An arginine flanked by two acidic side chains stood out on the sheet of our target, a glycan binding protein Y3-like domain-containing protein from leotiomyceta. A 65-residue minibinder covered this sheet with two helices and paired a short strand with its edge.

The target sequence was: MHFSTFLIAAIALCATSASGKCFQTGKNWGDHAEAKKQLANACNELKGTYHPRQIAARCRYNSPGQVSYIFEIENYNSGDAQIPQDECERNLGAQIDNCGHGGEATHAGVRFRADPNKGSC

The starting binder was: VVLDLPAEGPYAAAVEFFRRTLARLRAESGDDDDDVAVLRRAVRELRAWMKEHGLEPDPGFTFTD

Folding the sequences together gives this model.
Amino acid sequence: MHFSTFLIAAIALCATSASGKCFQTGKNWGDHAEAKKQLANACNELKGTYHPRQIAARCRYNSPGQVSYIFEIENYNSGDAQIPQDECERNLGAQIDNCGHGGEATHAGVRFRADPNKGSC
Amino acid sequence: VVLDLPAEGPYAAAVEFFRRTLARLRAESGDDDDDVAVLRRAVRELRAWMKEHGLEPDPGFTFTD
């Protein structure tokens, strides 16, 4: 009882591991295959070494769909994080797959945010 | 919109200002925000903050509004 309560409270306060949320309103992704294609293009530029507190973002545009996509990565760790192409696509792609209006999640201290928007970049 | 903001050397304070500003603007806009416009606004505020503090972007500290 006392032991478990202490542990639960500590976790809830700090978000010390993976956490995430789906956005509840706004533009939806539409064509997931197109969003995933634009994600791959964004990840070609977003992959690499992220120093502590470093943030990067790219906007991609689906002209036929009139939807733009903001893909964002931020390192909350106190040390460097290596984000290769496949990890970038996996962690941002999960927001496409799991969150109809976009979302964000933190994996091993790195925040991944993907958000569809009406209109162009 | 392109952002690459390493929080190193003289830019640590600028990136902290940007992070706080972006979080504030996103909170004000809510989930149905125009994320492109919000990000552009945050970049414009960062640009003004850096000018006020005598900081110029370098090749590794990149942003467009």
């Amino acid at each position: 009882m006392h032991f478990s309560t202490f542990l639960i409270a500590a976790i809830a306060l700090c978000a010390t591991s993976a956490s995430g949320k789906c956005f509840q309103t706004g533009k939806n992704w539409g064509d997931h295959a197109e969003a995933k294609k634009q994600l791959a293009n964004a990840c070609n530029e977003l992959k690499g070494t992220y120093h502590p507190r470093q943030i990067a973002a790219r906007c991609r545009y689906n002209s036929p769909g009139q939807v733009s996509y903001i893909f964002e990565i931020e390192n909350y760790n106190s040390g460097d994080a290596q984000i290769p192409q496949d990890e970038c696509e996996r962690n941002l792609g999960a927001q496409i797959d799991n969150c109809g209006h976009g979302g964000e999640a933190t994996h091993a201290g790195v925040r991944f945010r993907a958000d569809p928007n009406k209109g162009s970049c | 919109v392109v952002l690459d903001l390493p929080a190193e050397g003289p830019y640590a304070a600028a990136v902290e200002f940007f992070r706080r500003t972006l979080a504030r603007l996103r909170a004000e806009s809510g989930d149905d925000d125009d994320d492109v416009a919000v990000l552009r606004r945050a970049v414009r505020e960062l640009r003004a903050w850096m000018k006020e503090h005598g900081l110029e972007p370098d090749p590794g500290f990149t942003f467009t509004d």

Every structure and outcome here came from a prediction model, with nothing measured at the bench. Each variant was built on the best design so far, the reference, and compared with it. Changed residues always belonged to the binder, and their contact partners to the target.

We began with leucine 22 to tyrosine and arginine 26 to tyrosine, in the first helix. Leu22 had grazed Glu72, while Arg26 had formed a salt bridge with it and rested against Arg113. Predicted binding was greatly reduced, and the binder could not be placed reliably, perhaps for want of that bridge.

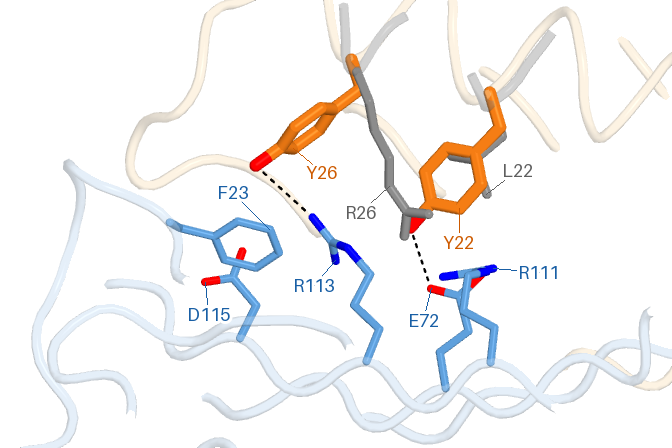
Arginine 26 and leucine 22 to tyrosine near Glu72 and Arg113, with old side chains gray, new ones orange and target residues blue. Each close-up shows one of several predicted models, with close polar atoms joined by dashes; the text follows the consensus of the predictions, so the two can differ.

Next came aspartate 32 to serine and leucine 39 to glutamate. Asp32, in a loop, had skimmed Thr25 and Gly26, and Leu39, in the second helix, had leaned on Ile70. The variant ranked far lower, with no dependable pose. A carboxylate against hydrophobic Ile70 was a plausible cause.

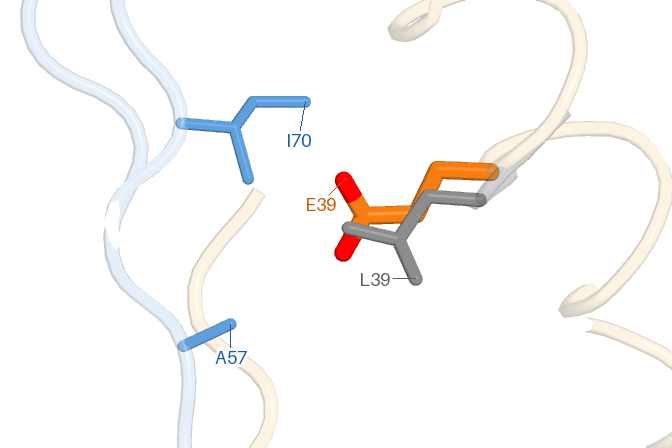
Leucine 39 to glutamate, beside target Ala57 and Ile70.

In the strand, leucine 3 to proline accompanied aspartate 4 to arginine. Leu3 had lain against Ala56 and Ala57, its backbone hydrogen-bonded to Ala57 and Arg58, while Asp4 had salt-bridged Arg58. This scored far below the reference. Arg4 reached Tyr50 and the nearby backbone, and the pairing slipped: binder Val2 took over Ala57, and the bonds to target Ile55 and Cys59 vanished. Proline's missing amide hydrogen probably contributed.

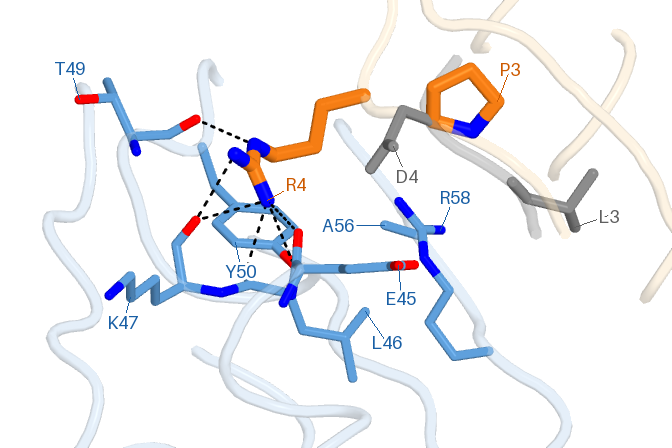
Aspartate 4 to arginine and leucine 3 to proline, with target Tyr50, Ala56 and Arg58.

Alanine 12 to aspartate came with aspartate 35 to tyrosine. Ala12 had just reached Arg53. Asp35, in the second helix, had salt-bridged Arg113, sat against Asp115 and bonded through its backbone to Asn117. Predicted binding was sharply reduced, leaving the pose uncertain. A bulky neutral ring may have suited this charged patch poorly.

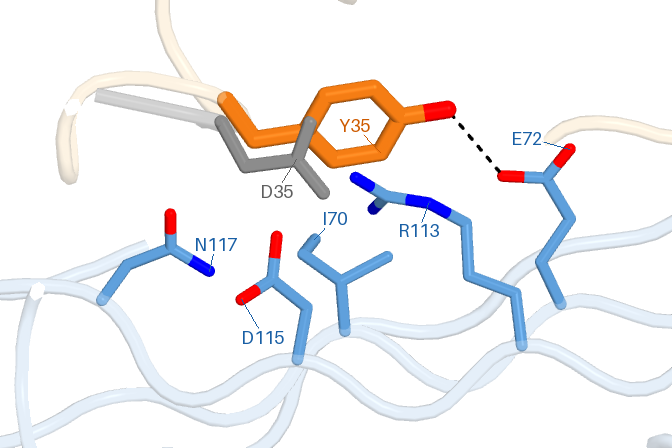
Aspartate 35 to tyrosine, among target Arg113, Asp115 and Asn117.

Another variant combined valine 1 to glutamine, where the backbone had bonded to Cys59, with aspartate 35 to glutamate, opposite Arg113. It was far inferior by the score. No trustworthy pose emerged to explain why, although the acidic charge had been preserved.

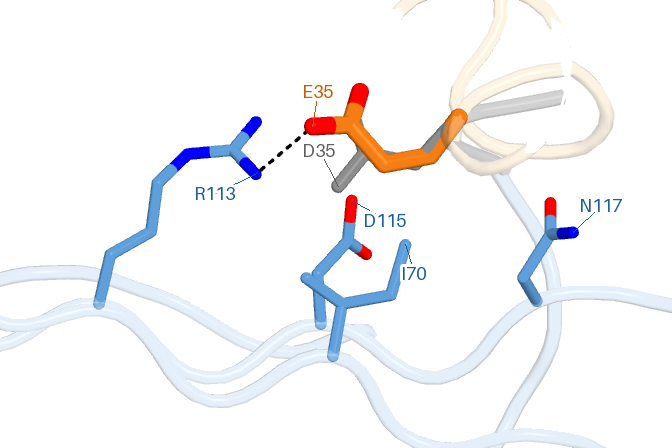
Aspartate 35 to glutamate, near target Ile70 and Arg113.

Valine 2 to isoleucine was paired with glutamate 8 to glycine. Val2 had rested on Arg58, and Glu8 had hydrogen-bonded to His51. The pair ranked lower. Ile2 kept its contact, but Gly8 let go of His51, a possible explanation. Binder Asp31 also lost its bond to target Gln24.

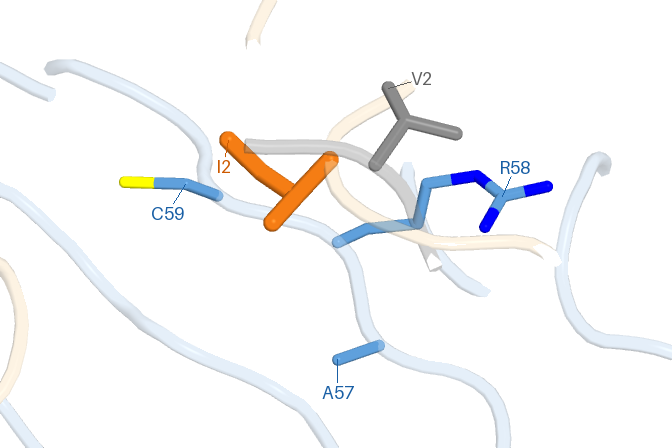
Valine 2 to isoleucine, beside target Arg58.

Aspartate 35 to glutamate, at the Arg113 bridge, returned with aspartate 32 to asparagine, on the fringe of Thr25 and Gly26. The variant scored well below the reference. Asn32 stayed peripheral, and Glu35 kept the bridge while adding contact with Ile70, so the contacts left this large drop unexplained.

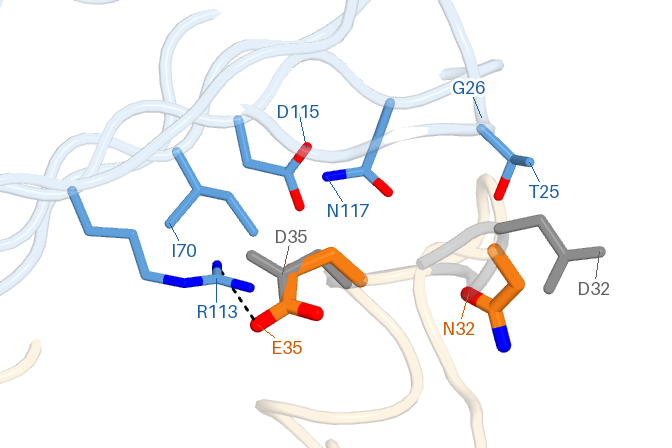
Aspartate 35 to glutamate and aspartate 32 to asparagine, with target Thr25, Gly26 and Arg113.

Then came leucine 5 to glutamine and glutamate 16 to glutamine. Leu5 had held Ile55 through both backbone and side chain, whereas Glu16 had only brushed Arg53. Predicted binding was greatly reduced, and the pose became unreliable. Ile55 may have needed a nonpolar neighbor.

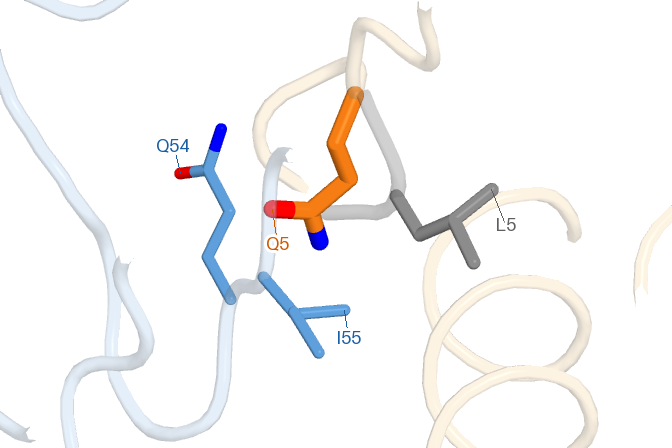
Leucine 5 to glutamine, beside target Gln54 and Ile55.

Leucine 3 to asparagine and arginine 26 to threonine altered the cover over Ala56 and Ala57 and the partner of Glu72. This variant ranked far lower and had no convincing placement. Losing either the hydrophobic contact or the salt bridge could have been responsible.

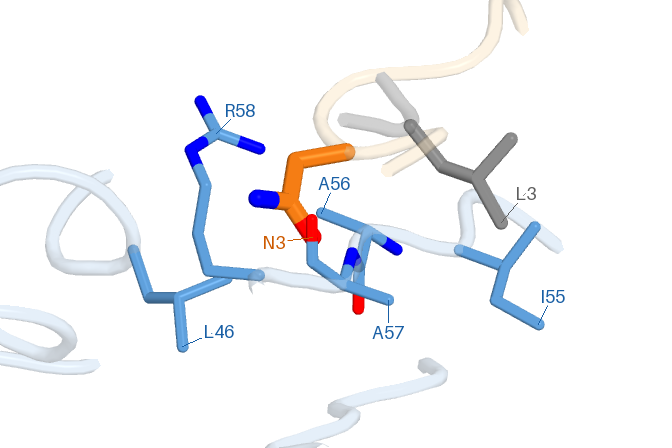
Leucine 3 to asparagine, laid onto the reference pose near target Ala56 and Ala57.

Those same contacts were involved in leucine 3 to phenylalanine with arginine 26 to phenylalanine. The result was far inferior by the score, with the pose unresolved. All three variants lacking Arg26 had now fared badly, suggesting that its bridge mattered, though each carried a second change.

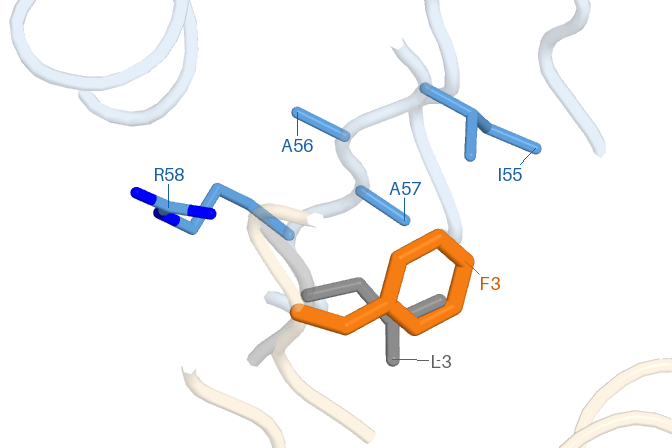
Leucine 3 to phenylalanine, along target Ile55 through Arg58.

Aspartate 35 to glutamate appeared again, with tryptophan 49 to tyrosine. Asp35 had bridged to Arg113, while Trp49 had no lasting target contact. The variant scored below the reference. Glu35 kept the bridge but lay near both Glu72 and Asp115, and the binder's bonds to Cys59 and Gln24 disappeared. Three losses with glutamate suggested that the longer acid fitted less well.

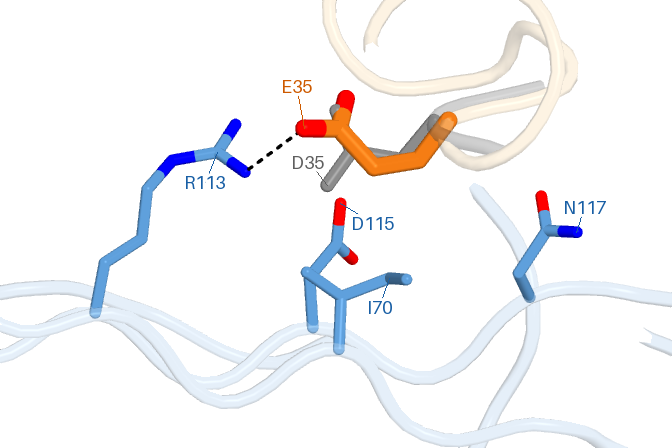
Aspartate 35 to glutamate, with target Ile70, Arg113 and Asp115.

Alanine 7 to valine, where the binder had touched Arg53, came with leucine 39 to alanine, where it had touched Ile70. Predicted binding was strongly reduced, with no credible pose. Alanine, like glutamate before it, may have deprived Ile70 of a sizable hydrophobic partner, though Val7 could also have interfered.

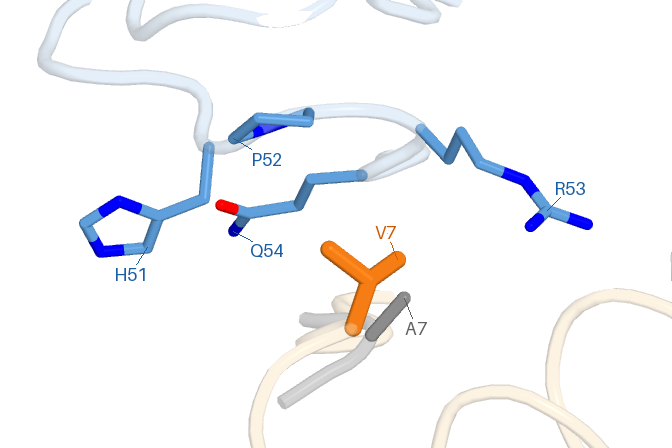
Alanine 7 to valine, beside target His51 and Arg53.

Leucine 3 to isoleucine, over Ala56 and Ala57, accompanied proline 10 to glutamate, a loop position without regular target contact. Predicted binding was improved, and this became the reference. Ile3 kept both backbone bonds and its contact with Ala57, while Glu10 found no partner. Isoleucine's preference for strands may have helped.

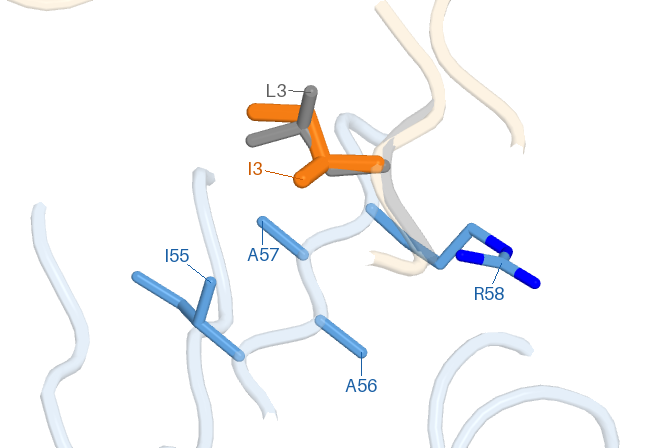
Leucine 3 to isoleucine, near target Ala56, Ala57 and Arg58.

Valine 2 to threonine came with arginine 19 to phenylalanine. Val2 had lain beside Arg58, and Arg19, in the first helix, had salt-bridged Glu74 and rested against Arg53. The variant ranked far lower, its placement doubtful, possibly because phenylalanine offered Glu74 no opposite charge.

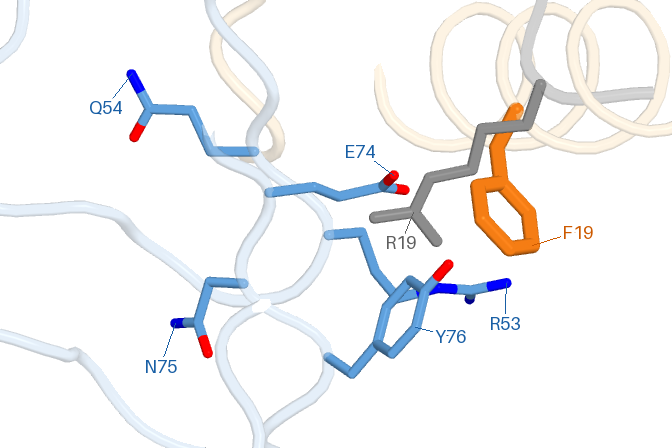
Arginine 19 to phenylalanine, near target Arg53 and Glu74.

Next were aspartate 34 to asparagine and arginine 40 to lysine. Asp34 had grazed Asn117, and Arg40 had hydrogen-bonded to the backbone of Cys121. Superior by the score, this variant became the reference. Lys40 kept that bond, and Asn34 brushed Asn117 and Lys118, differences too small to explain the gain.

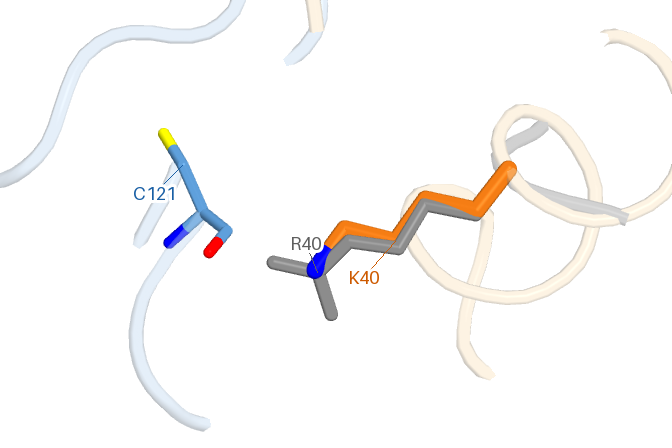
Arginine 40 to lysine, beside target Cys121.

Aspartate 4 to asparagine was joined by valine 15 to threonine. In this reference, Asp4 had hydrogen-bonded to Gln54 and touched Ala56, while Val15 had skimmed Arg53 and Ile55. The pair ranked higher and was carried forward. Asn4 retained only the Gln54 bond and Thr15 remained marginal, leaving the reason unclear.

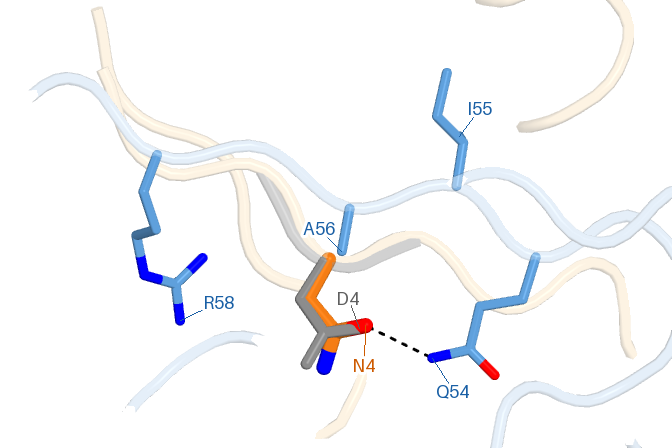
Aspartate 4 to asparagine, with target Gln54 and Ala56.

Aspartate 33 to glycine and glycine 60 to proline both lay in loops. Asp33 had just reached Gly26 and Asn117, and Gly60 had no persistent partner. This scored above the reference and replaced it. Neither new residue gained a contact, so altered loop flexibility or charge may have contributed.

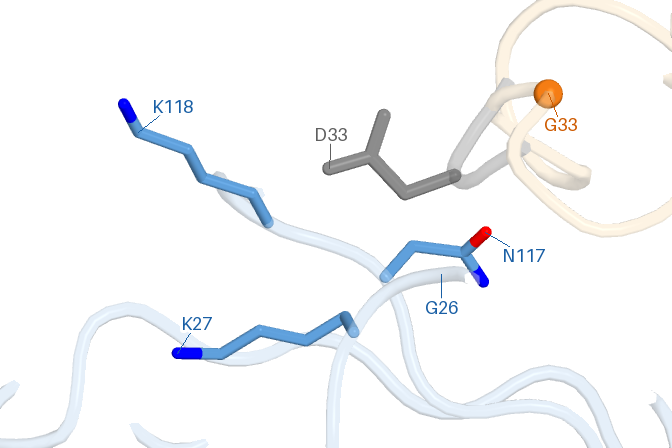
Aspartate 33 to glycine, near target Gly26 and Asn117.

Leucine 5 to methionine came with glutamate 8 to arginine. Leu5 had paired with Ile55, and Glu8 had bonded to His51. Predicted binding was greatly reduced. Met5 still held Ile55, but Arg8 left His51, and binder Pro6 came off target Gln54. As with glycine, losing His51 was a possible cause.

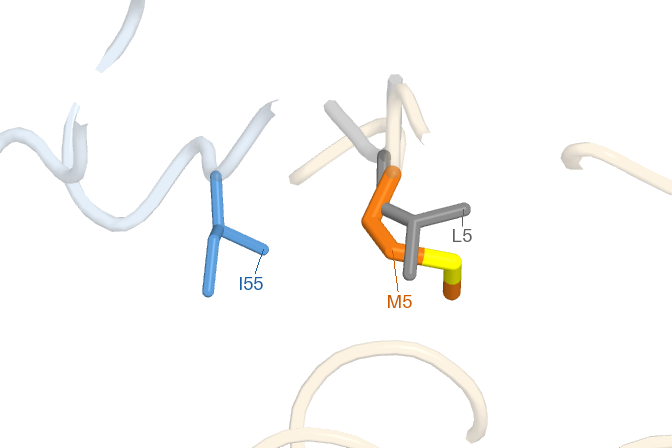
Leucine 5 to methionine, beside target Ile55.

The best design ranked far higher than the start and had a confidently predicted interface. It carried Ile3, Asn4, Glu10, Thr15, Gly33, Asn34, Lys40 and Pro60.

Its sequence was: VVINLPAEGEYAAATEFFRRTLARLRAESGDDGNDVAVLKRAVRELRAWMKEHGLEPDPPFTFTD

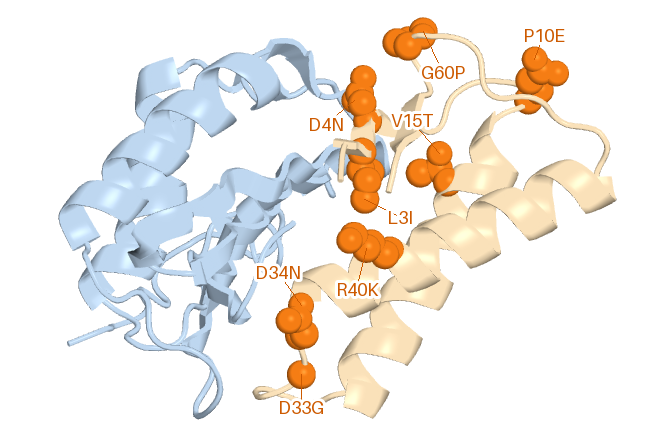
The final complex, target pale blue and binder pale orange, with side chains that differ from the start as orange spheres.

Because changes came in pairs, lessons about single positions remained inferences. The predictions favored a binder strand paired with target Ile55, Ala57 and Cys59, with an aliphatic side chain at position 3 and leucine at 5. They favored glutamate at 8 for His51, arginines at 19 and 26 for Glu74 and Glu72, the short aspartate at 35 for Arg113, and leucine at 39 for Ile70. They argued against proline, asparagine or phenylalanine at 3, a longer or bulkier residue at 35, a small or charged one at 39, and giving up either arginine's salt bridge.